# Side-chain swaps in a minibinder against a *Phytophthora cactorum* ankyrin repeat domain

The target is an ankyrin repeat-containing domain from *Phytophthora cactorum*.

Target sequence: MYMCYLASPAAFDALDAAAVNGHLDVGRYIVPHVKDKKYVHGTKAAGILAHAISAGHMGIVEYLFGQDSSWWDLAEAFIAAVAVEQHTLADRIFEAYRREDKEAFLVEVAGHEGNLQAVKYLYYNGQNNSELISDAFVSAANYSHIATMEFLYDTKRVSRGTFDEAMMDVATWRRP

Starting minibinder: SLEEYAKEFLKILEDIVEKHPIPAAKRQLSKFLRFLEKAKKSKDIEKIRAELNGHRYSIKVLKKSLQ

A model of the two together, with the target as the first chain:
């Protein structure tokens, strides 16, 4: 079974190329040959679904999304789907995340690059209670996503204690 | 140094995934590995420092959730 361990990084590189270029038949060949699903071996694999979404190749998007969703960074895929205005797909990604994980999706999204439109989407679609917004603010602050911090703060739902804690966390780190 | 912190965080995440192979832990390790790949290519040290702090925070949250 050496093939399974040694093939995974190369297989993920090929799958990424297939996703970006819309080569569904190549993707259908590669996926069954990926035997080790560890995230350590699949650093590029976590982003492949998002890359396919951004490239607009919906055939391979549906194929990849139909596979084991634990491979994908679903927050990144969600951000990509919102960016290309595929809102039905974005909602399906959100529901897939909720089935896998108990963590708040908004908080996860707030820690990713390019998250502002996705954060707004979630906010206006019901992900907006004060605890959730406060936690997302802390995440955005620690990742220095300034525009997202400003949006979340302007909702008036970030508590004073949360704001103070976030600023202390950031200040402590940035003072080496 | 930033490199020393990165090595430390990688070891912590690998240990967490080994002991608690849940989706949340595996995602954090995957995100960190992708960050390291981007950091090799980047010359923007302040952005790297900010993202590394984000991962420090995410690791703290993950550890708390496992208590």
């Amino acid at each position: 079974m050496y093939m399974c361990y040694l093939a995974s990084p190369a297989a993920f590189d090929a799958l990424d190329a297939a996703a970006v270029n819309g080569h569904l038949d190549v993707g259908r060949y590669i996926v069954p040959h990926v035997k080790d699903k560890k995230y350590v071996h699949g650093t590029k694999a976590a982003g492949i679904l998002a890359h396919a979404i951004s490239a607009g190749h919906m055939g391979i998007v549906e194929y990849l999304f139909g596979q084991d969703s634990s491979w994908w960074d679903l927050a990144e895929a969600f951000i990509a789907a919102v960016a290309v205005e595929q809102h039905t797909l974005a909602d399906r990604i959100f529901e897939a995340y909720r089935r896998e994980d108990k963590e708040a999706f908004l908080v996860e999204v707030a820690g990713h690059e390019g998250n502002l439109q996705a954060v707004k989407y979630l906010y206006y679609n019901g992900q907006n209670n004060s605890e959730l917004i406060s936690d997302a603010f802390v995440s955005a602050a620690n990742y220095s996503h300034i525009a997202t911090m400003e949006f979340l703060y302007d909702t008036k739902r970030v508590s004073r204690g949360t704001f103070d804690e976030a600023m202390m966390d950031v200040a402590t780190w940035r003072r080496p | 140094s930033l490199e020393e912190y990165a090595k430390e965080f990688l070891k912590i995440l690998e240990d967490i995934v080994e002991k608690h192979p849940i989706p949340a832990a595996k995602r954090q390790l995957s995100k960190f590995l992708r960050f390291l790949e981007k950091a090799k290519k980047s010359k923007d040290i302040e952005k790297i420092r900010a993202e590394l702090n984000g991962h420090r925070y995410s690791i703290k949250v993950l550890k708390k959730s496992l208590q």

All structures here are predicted, and every binding outcome is computed from them rather than measured.

## G54T

The G54T mutant shows far poorer predicted binding than the template, meaning the best design so far, here the starting sequence. G54, in binder helix 3, hydrogen-bonds through its backbone to target Y143 and the backbone of N142. With threonine, no reliable complex emerges, probably because such a close approach leaves no room for a branched side chain.

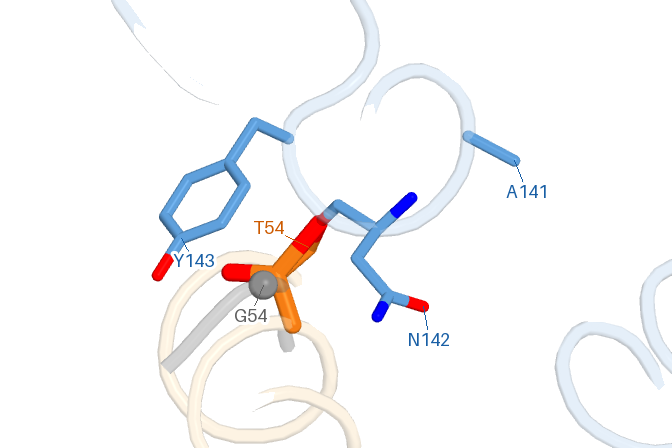
G54T beside target A141, N142 and Y143, with the old residue gray, the new one orange and the target blue. Throughout, dashed lines are the polar contacts of just the one model drawn; the text goes by what most predictions agree on, which may be fewer bonds.

## E37A

E37A gets flagged as probably looser than the template. The helix 2 glutamate only grazes target T43 and K44, and alanine makes no lasting contact. Binder R34 shifts its packing from target T43 to K44, and new polar contacts from binder S30 and R56 apparently fail to compensate.

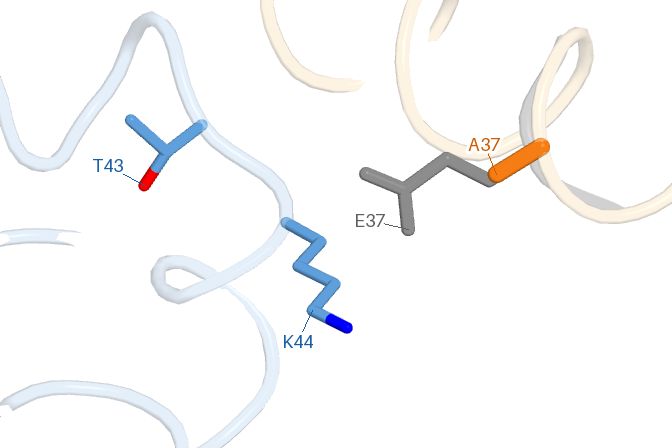
E37A with target T43 and K44.

## L33E

Given L33E, the model expects essentially unaltered binding. Leucine on helix 2 rests against target T43, whereas glutamate merely brushes G42. Binder R27 gains a hydrogen bond to target Y97, so the lost packing may be either minor or offset.

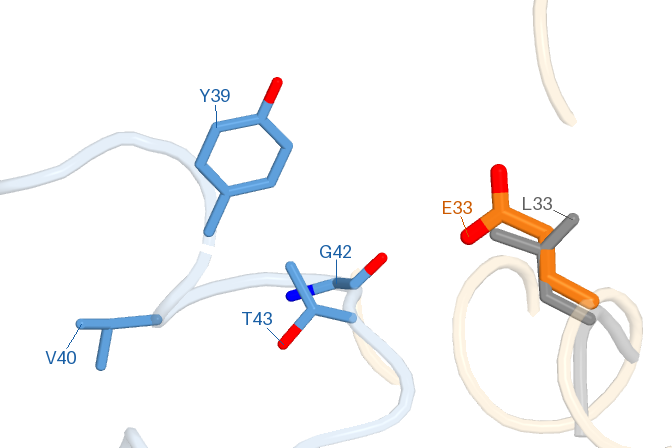
L33E near target Y39, V40, G42 and T43.

## N53S

The N53S mutant is predicted to bind about on par with the template. Serine gives up this helix 3 asparagine's hydrogen bonds to target N142 but stays against W173. Gains elsewhere may balance that: binder K26 meets target H41, and binder R56 pairs with target D169.

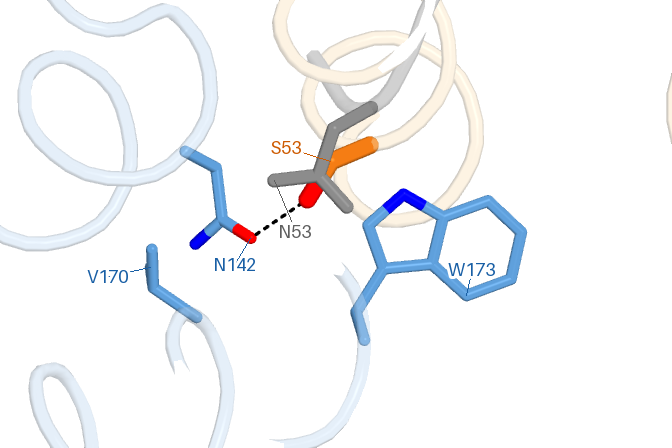
N53S with target N142, V170 and W173.

## R27F

The R27F mutant shows much poorer computed binding. R27, on helix 2, lies against target Y97 and forms a salt bridge with D101. With phenylalanine the binder cannot be placed confidently, suggesting that a hydrophobic ring is no substitute for the charge pair.

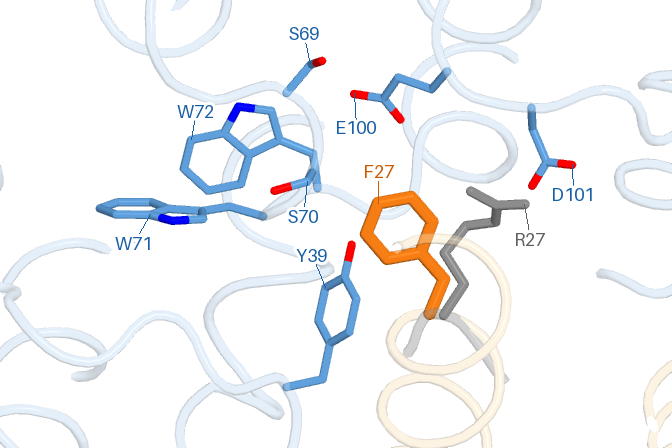
R27F laid onto the template's pose, near target Y39, W71, W72, E100 and D101.

## K26L

The prediction flags K26L as probably far looser than the template. This helix 2 lysine has no persistent target partner, yet leucine leaves the binding mode uncertain. The contacts don't explain the loss.

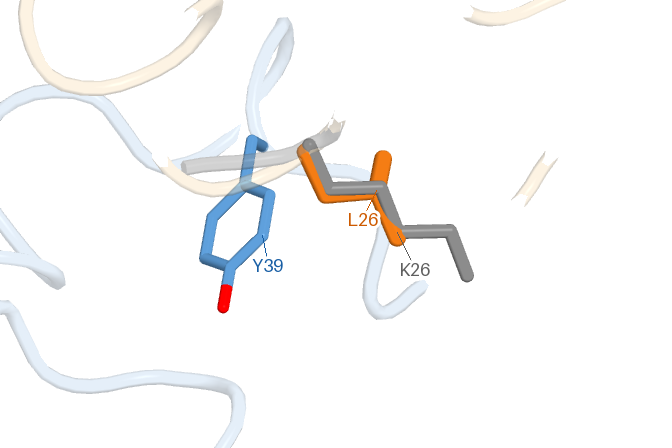
K26L overlaid on the template's pose, beside target Y39.

## E37W

With E37W, the model expects sharply diminished binding. Glutamate's light touch on target T43 and K44 gives way to an unreliable complex. Since alanine also loses ground, the acid may matter here, plausibly by complementing target K44.

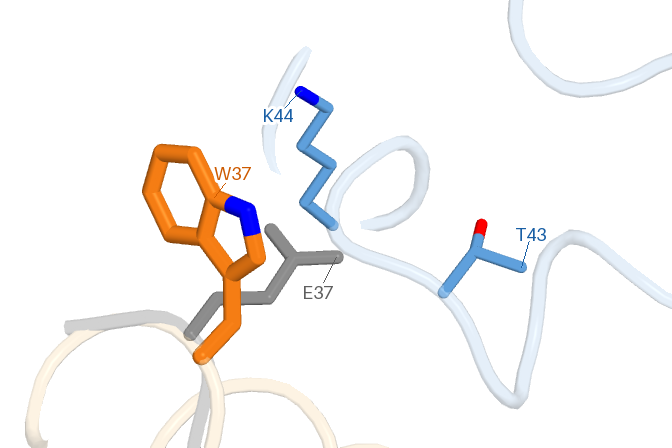
E37W with target T43 and K44.

## E51S

The E51S mutant is expected to bind more strongly than the template. E51, on helix 3, holds a negative charge close to target E113, and serine, which only skims E113 and Y143, likely relieves the repulsion.

The surrounding interface also adjusts. Binder K26 settles against target H41, while binder S30 and K31 hydrogen-bond to the target's T43 backbone and Y143, respectively. Binder R34, K38 and R49 lose their respective contacts with target T43, E113 and W173. E51S becomes part of the template.

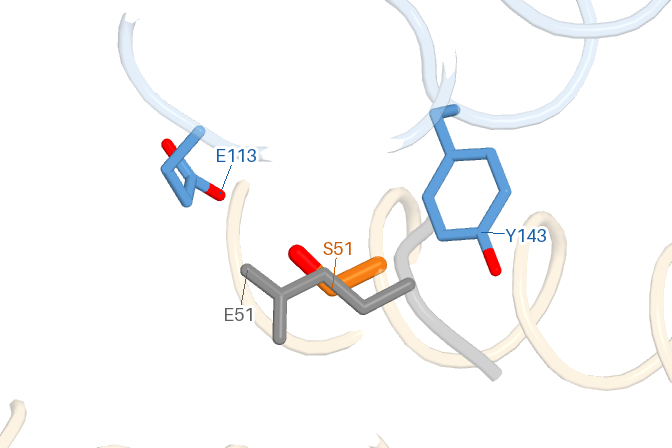
E51S beside target E113 and Y143.

## N53E

The N53E mutant shows far poorer modelled binding than the new template. Here N53 both hydrogen-bonds to target W173 and leans on it, while glutamate yields no convincing arrangement. Partly burying a charge beside that ring may be costly.

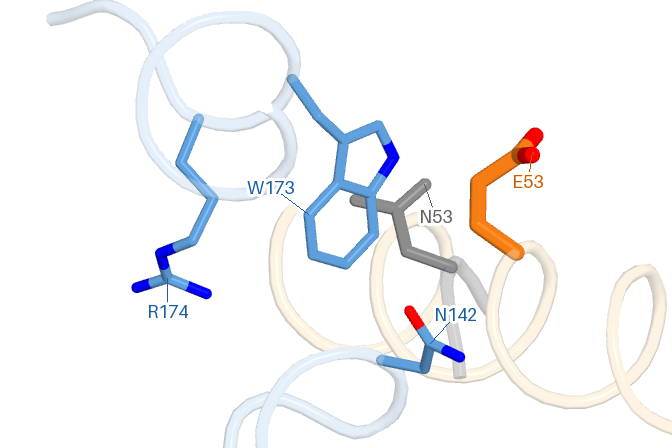
N53E with target N142, W173 and R174.

## K26T

K26T is flagged as probably indistinguishable from the template, so lysine stays. K26 now lies against target H41 and G42, and threonine keeps the H41 packing while adding a hydrogen bond to it. Polarity may count for more than charge here, although the leucine comparison comes from a different template.

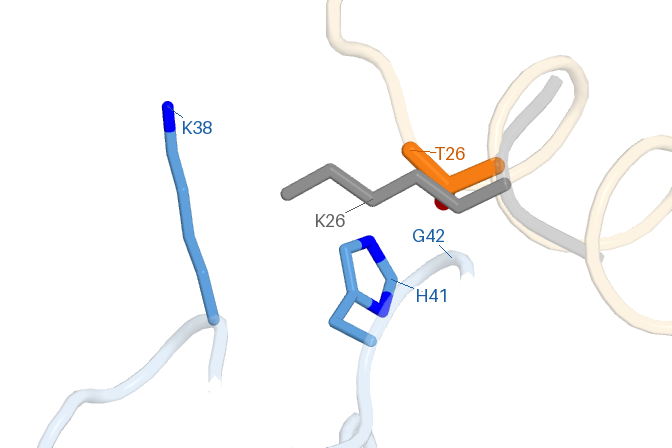
K26T near target K38, H41 and G42.

## N53W

Given N53W, the model expects greatly diminished binding. Tryptophan loses asparagine's hydrogen bond and packing with target W173, making only glancing contact there and at N142. Binder R27 also leaves target Y97. The large ring probably cannot fit where asparagine does.

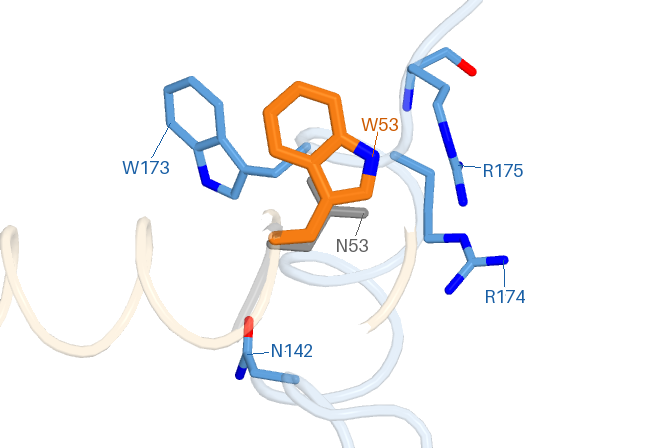
N53W among target N142, W173, R174 and R175.

## R34Y

The R34Y mutant is predicted to bind much more weakly than the template. R34, on helix 2, runs along target K44 and G47 and forms a salt bridge with E76. Tyrosine still reaches G47 and hydrogen-bonds to E76, but a neutral hydroxyl seems a poor replacement for a positive charge.

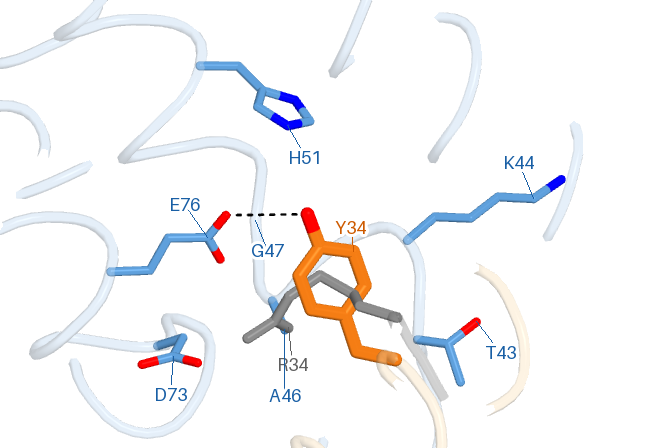
R34Y with target K44, G47, D73 and E76.

## K47R

The K47R mutant shows better predicted binding. Arginine preserves this helix 3 lysine's salt bridge to target E113 and adds hydrogen bonds to the backbone of Y143 and S144. Its broad guanidinium group can donate in several directions, which likely lets it serve the acid and the backbone together. K47R joins E51S in the template.

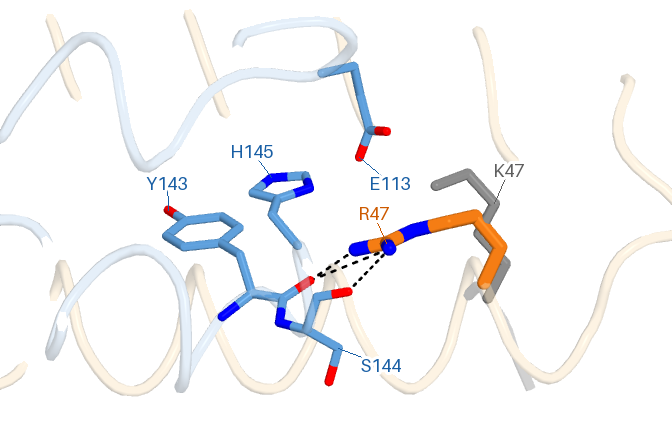
K47R beside target E113, Y143, S144 and H145.

## S30L

The model flags S30L as probably looser than the updated template. S30, on helix 2, hydrogen-bonds to the target backbone at G42 and T43, where leucine can only pack. Binder K26, Q28 and K31 lose contacts with target H41, E108 and Y143, respectively. New contacts from binder K31, R34 and E37 apparently cannot repay these losses.

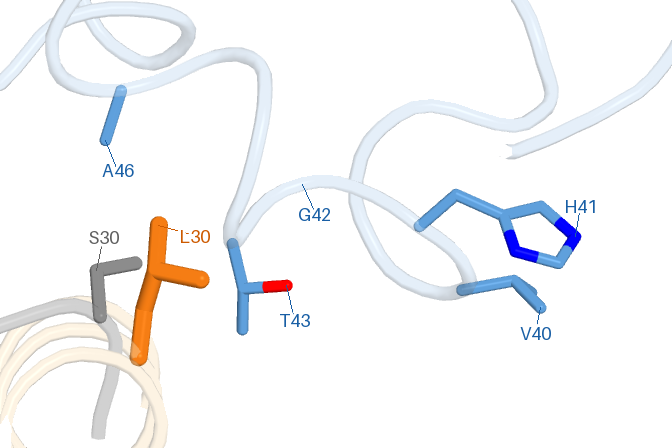
S30L with target H41, G42 and T43.

## K60H

For K60H, expected binding is much diminished. K60, on helix 3, forms a salt bridge with target D169, and the mutant has no dependable placement. Histidine is shorter and mostly neutral, so it probably cannot sustain that pairing.

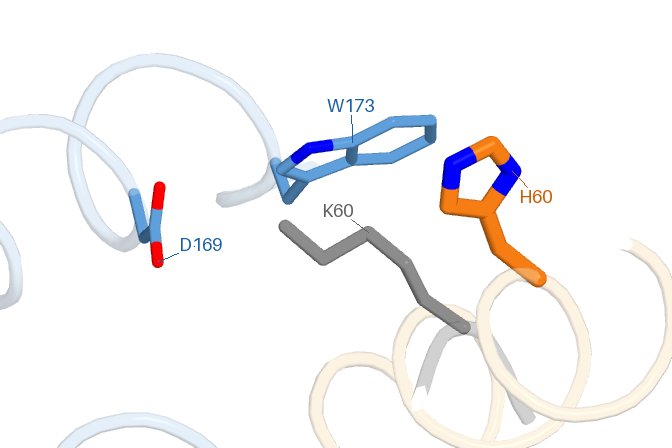
K60H near target D169 and W173.

## S51F

The S51F mutant is expected to bind far more weakly than the template. S51 now hydrogen-bonds to target E113, whereas phenylalanine leaves the complex unresolved. Taken with the original glutamate, this suggests that the site suits something small, polar and uncharged.

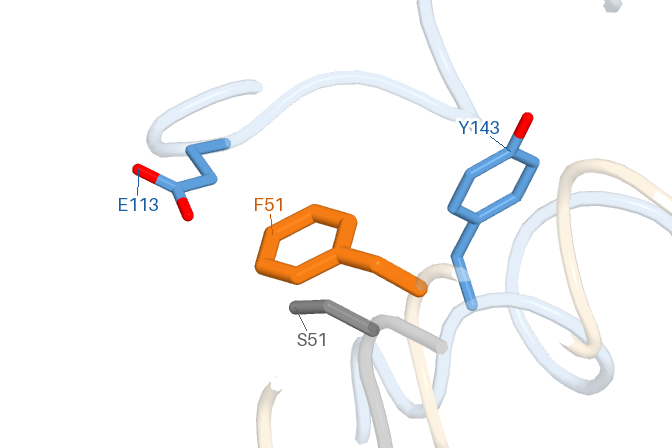
S51F beside target E113 and Y143.

## Y5L

The Y5L mutant shows poorer computed binding. From helix 1, tyrosine nestles against target W173 and P176, while leucine holds no consistent contact, presumably lacking the ring's reach and flat surface. Binder R27 also loses its packing and salt bridge with target E108.

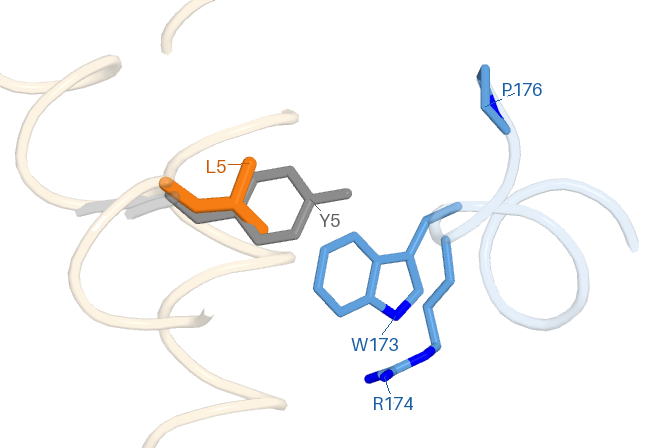
Y5L with target W173, R174 and P176.

## N53A

N53A comes out of the prediction as probably looser than the template. Alanine still touches target W173 but drops asparagine's hydrogen bond to the N142 backbone, and binder R56 loses its links to target N142 and D169. The tolerated serine mutant, made on an earlier template, instead gains that D169 salt bridge, which may explain the difference.

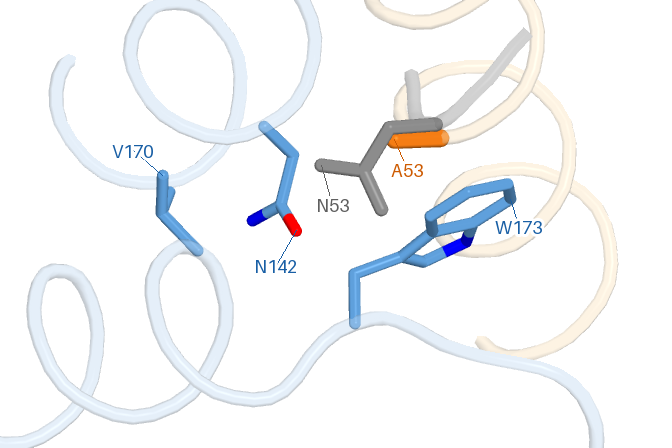
N53A near target N142, V170 and W173.

## What this target wants from a binder

The best design overall is E51S/K47R, with a confidently modelled interface and far better predicted binding than the start.

Final sequence: SLEEYAKEFLKILEDIVEKHPIPAAKRQLSKFLRFLEKAKKSKDIERIRASLNGHRYSIKVLKKSLQ

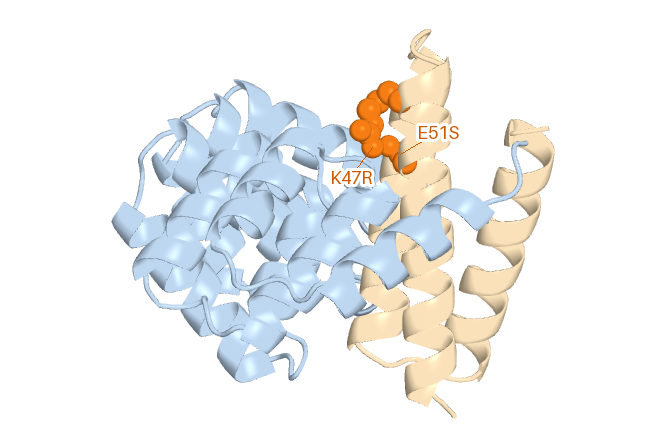
The whole E51S/K47R complex, with the target pale blue, the binder pale orange and the swapped side chains as orange spheres.

The predictions favor long, positive side chains facing the target's acids. On binder helix 2, R27 pairs with target D101, E103 and E108, and binder R34 with target D73 and E76. On helix 3, K60 meets target D169, and arginine at binder position 47 links target E113 to the nearby backbone.

They also favor small residues where the chains come close: binder G54 against target N142 and Y143, binder S30 along the target's G42 and T43 loop, and binder S51 beside target E113. Around target W173, the preference is for aromatic Y5 and a compact, neutral, polar residue at binder position 53. Binder E37, which ends up paired with target K44, looks worth keeping, while K26T and L33E are tolerated where tried.

The models argue against removing the positive charge at binder positions 27, 34 or 60, placing an acid at 51 or 53, giving 54 a branched side chain, or putting bulky hydrophobic residues at 26, 30, 37, 51 or 53.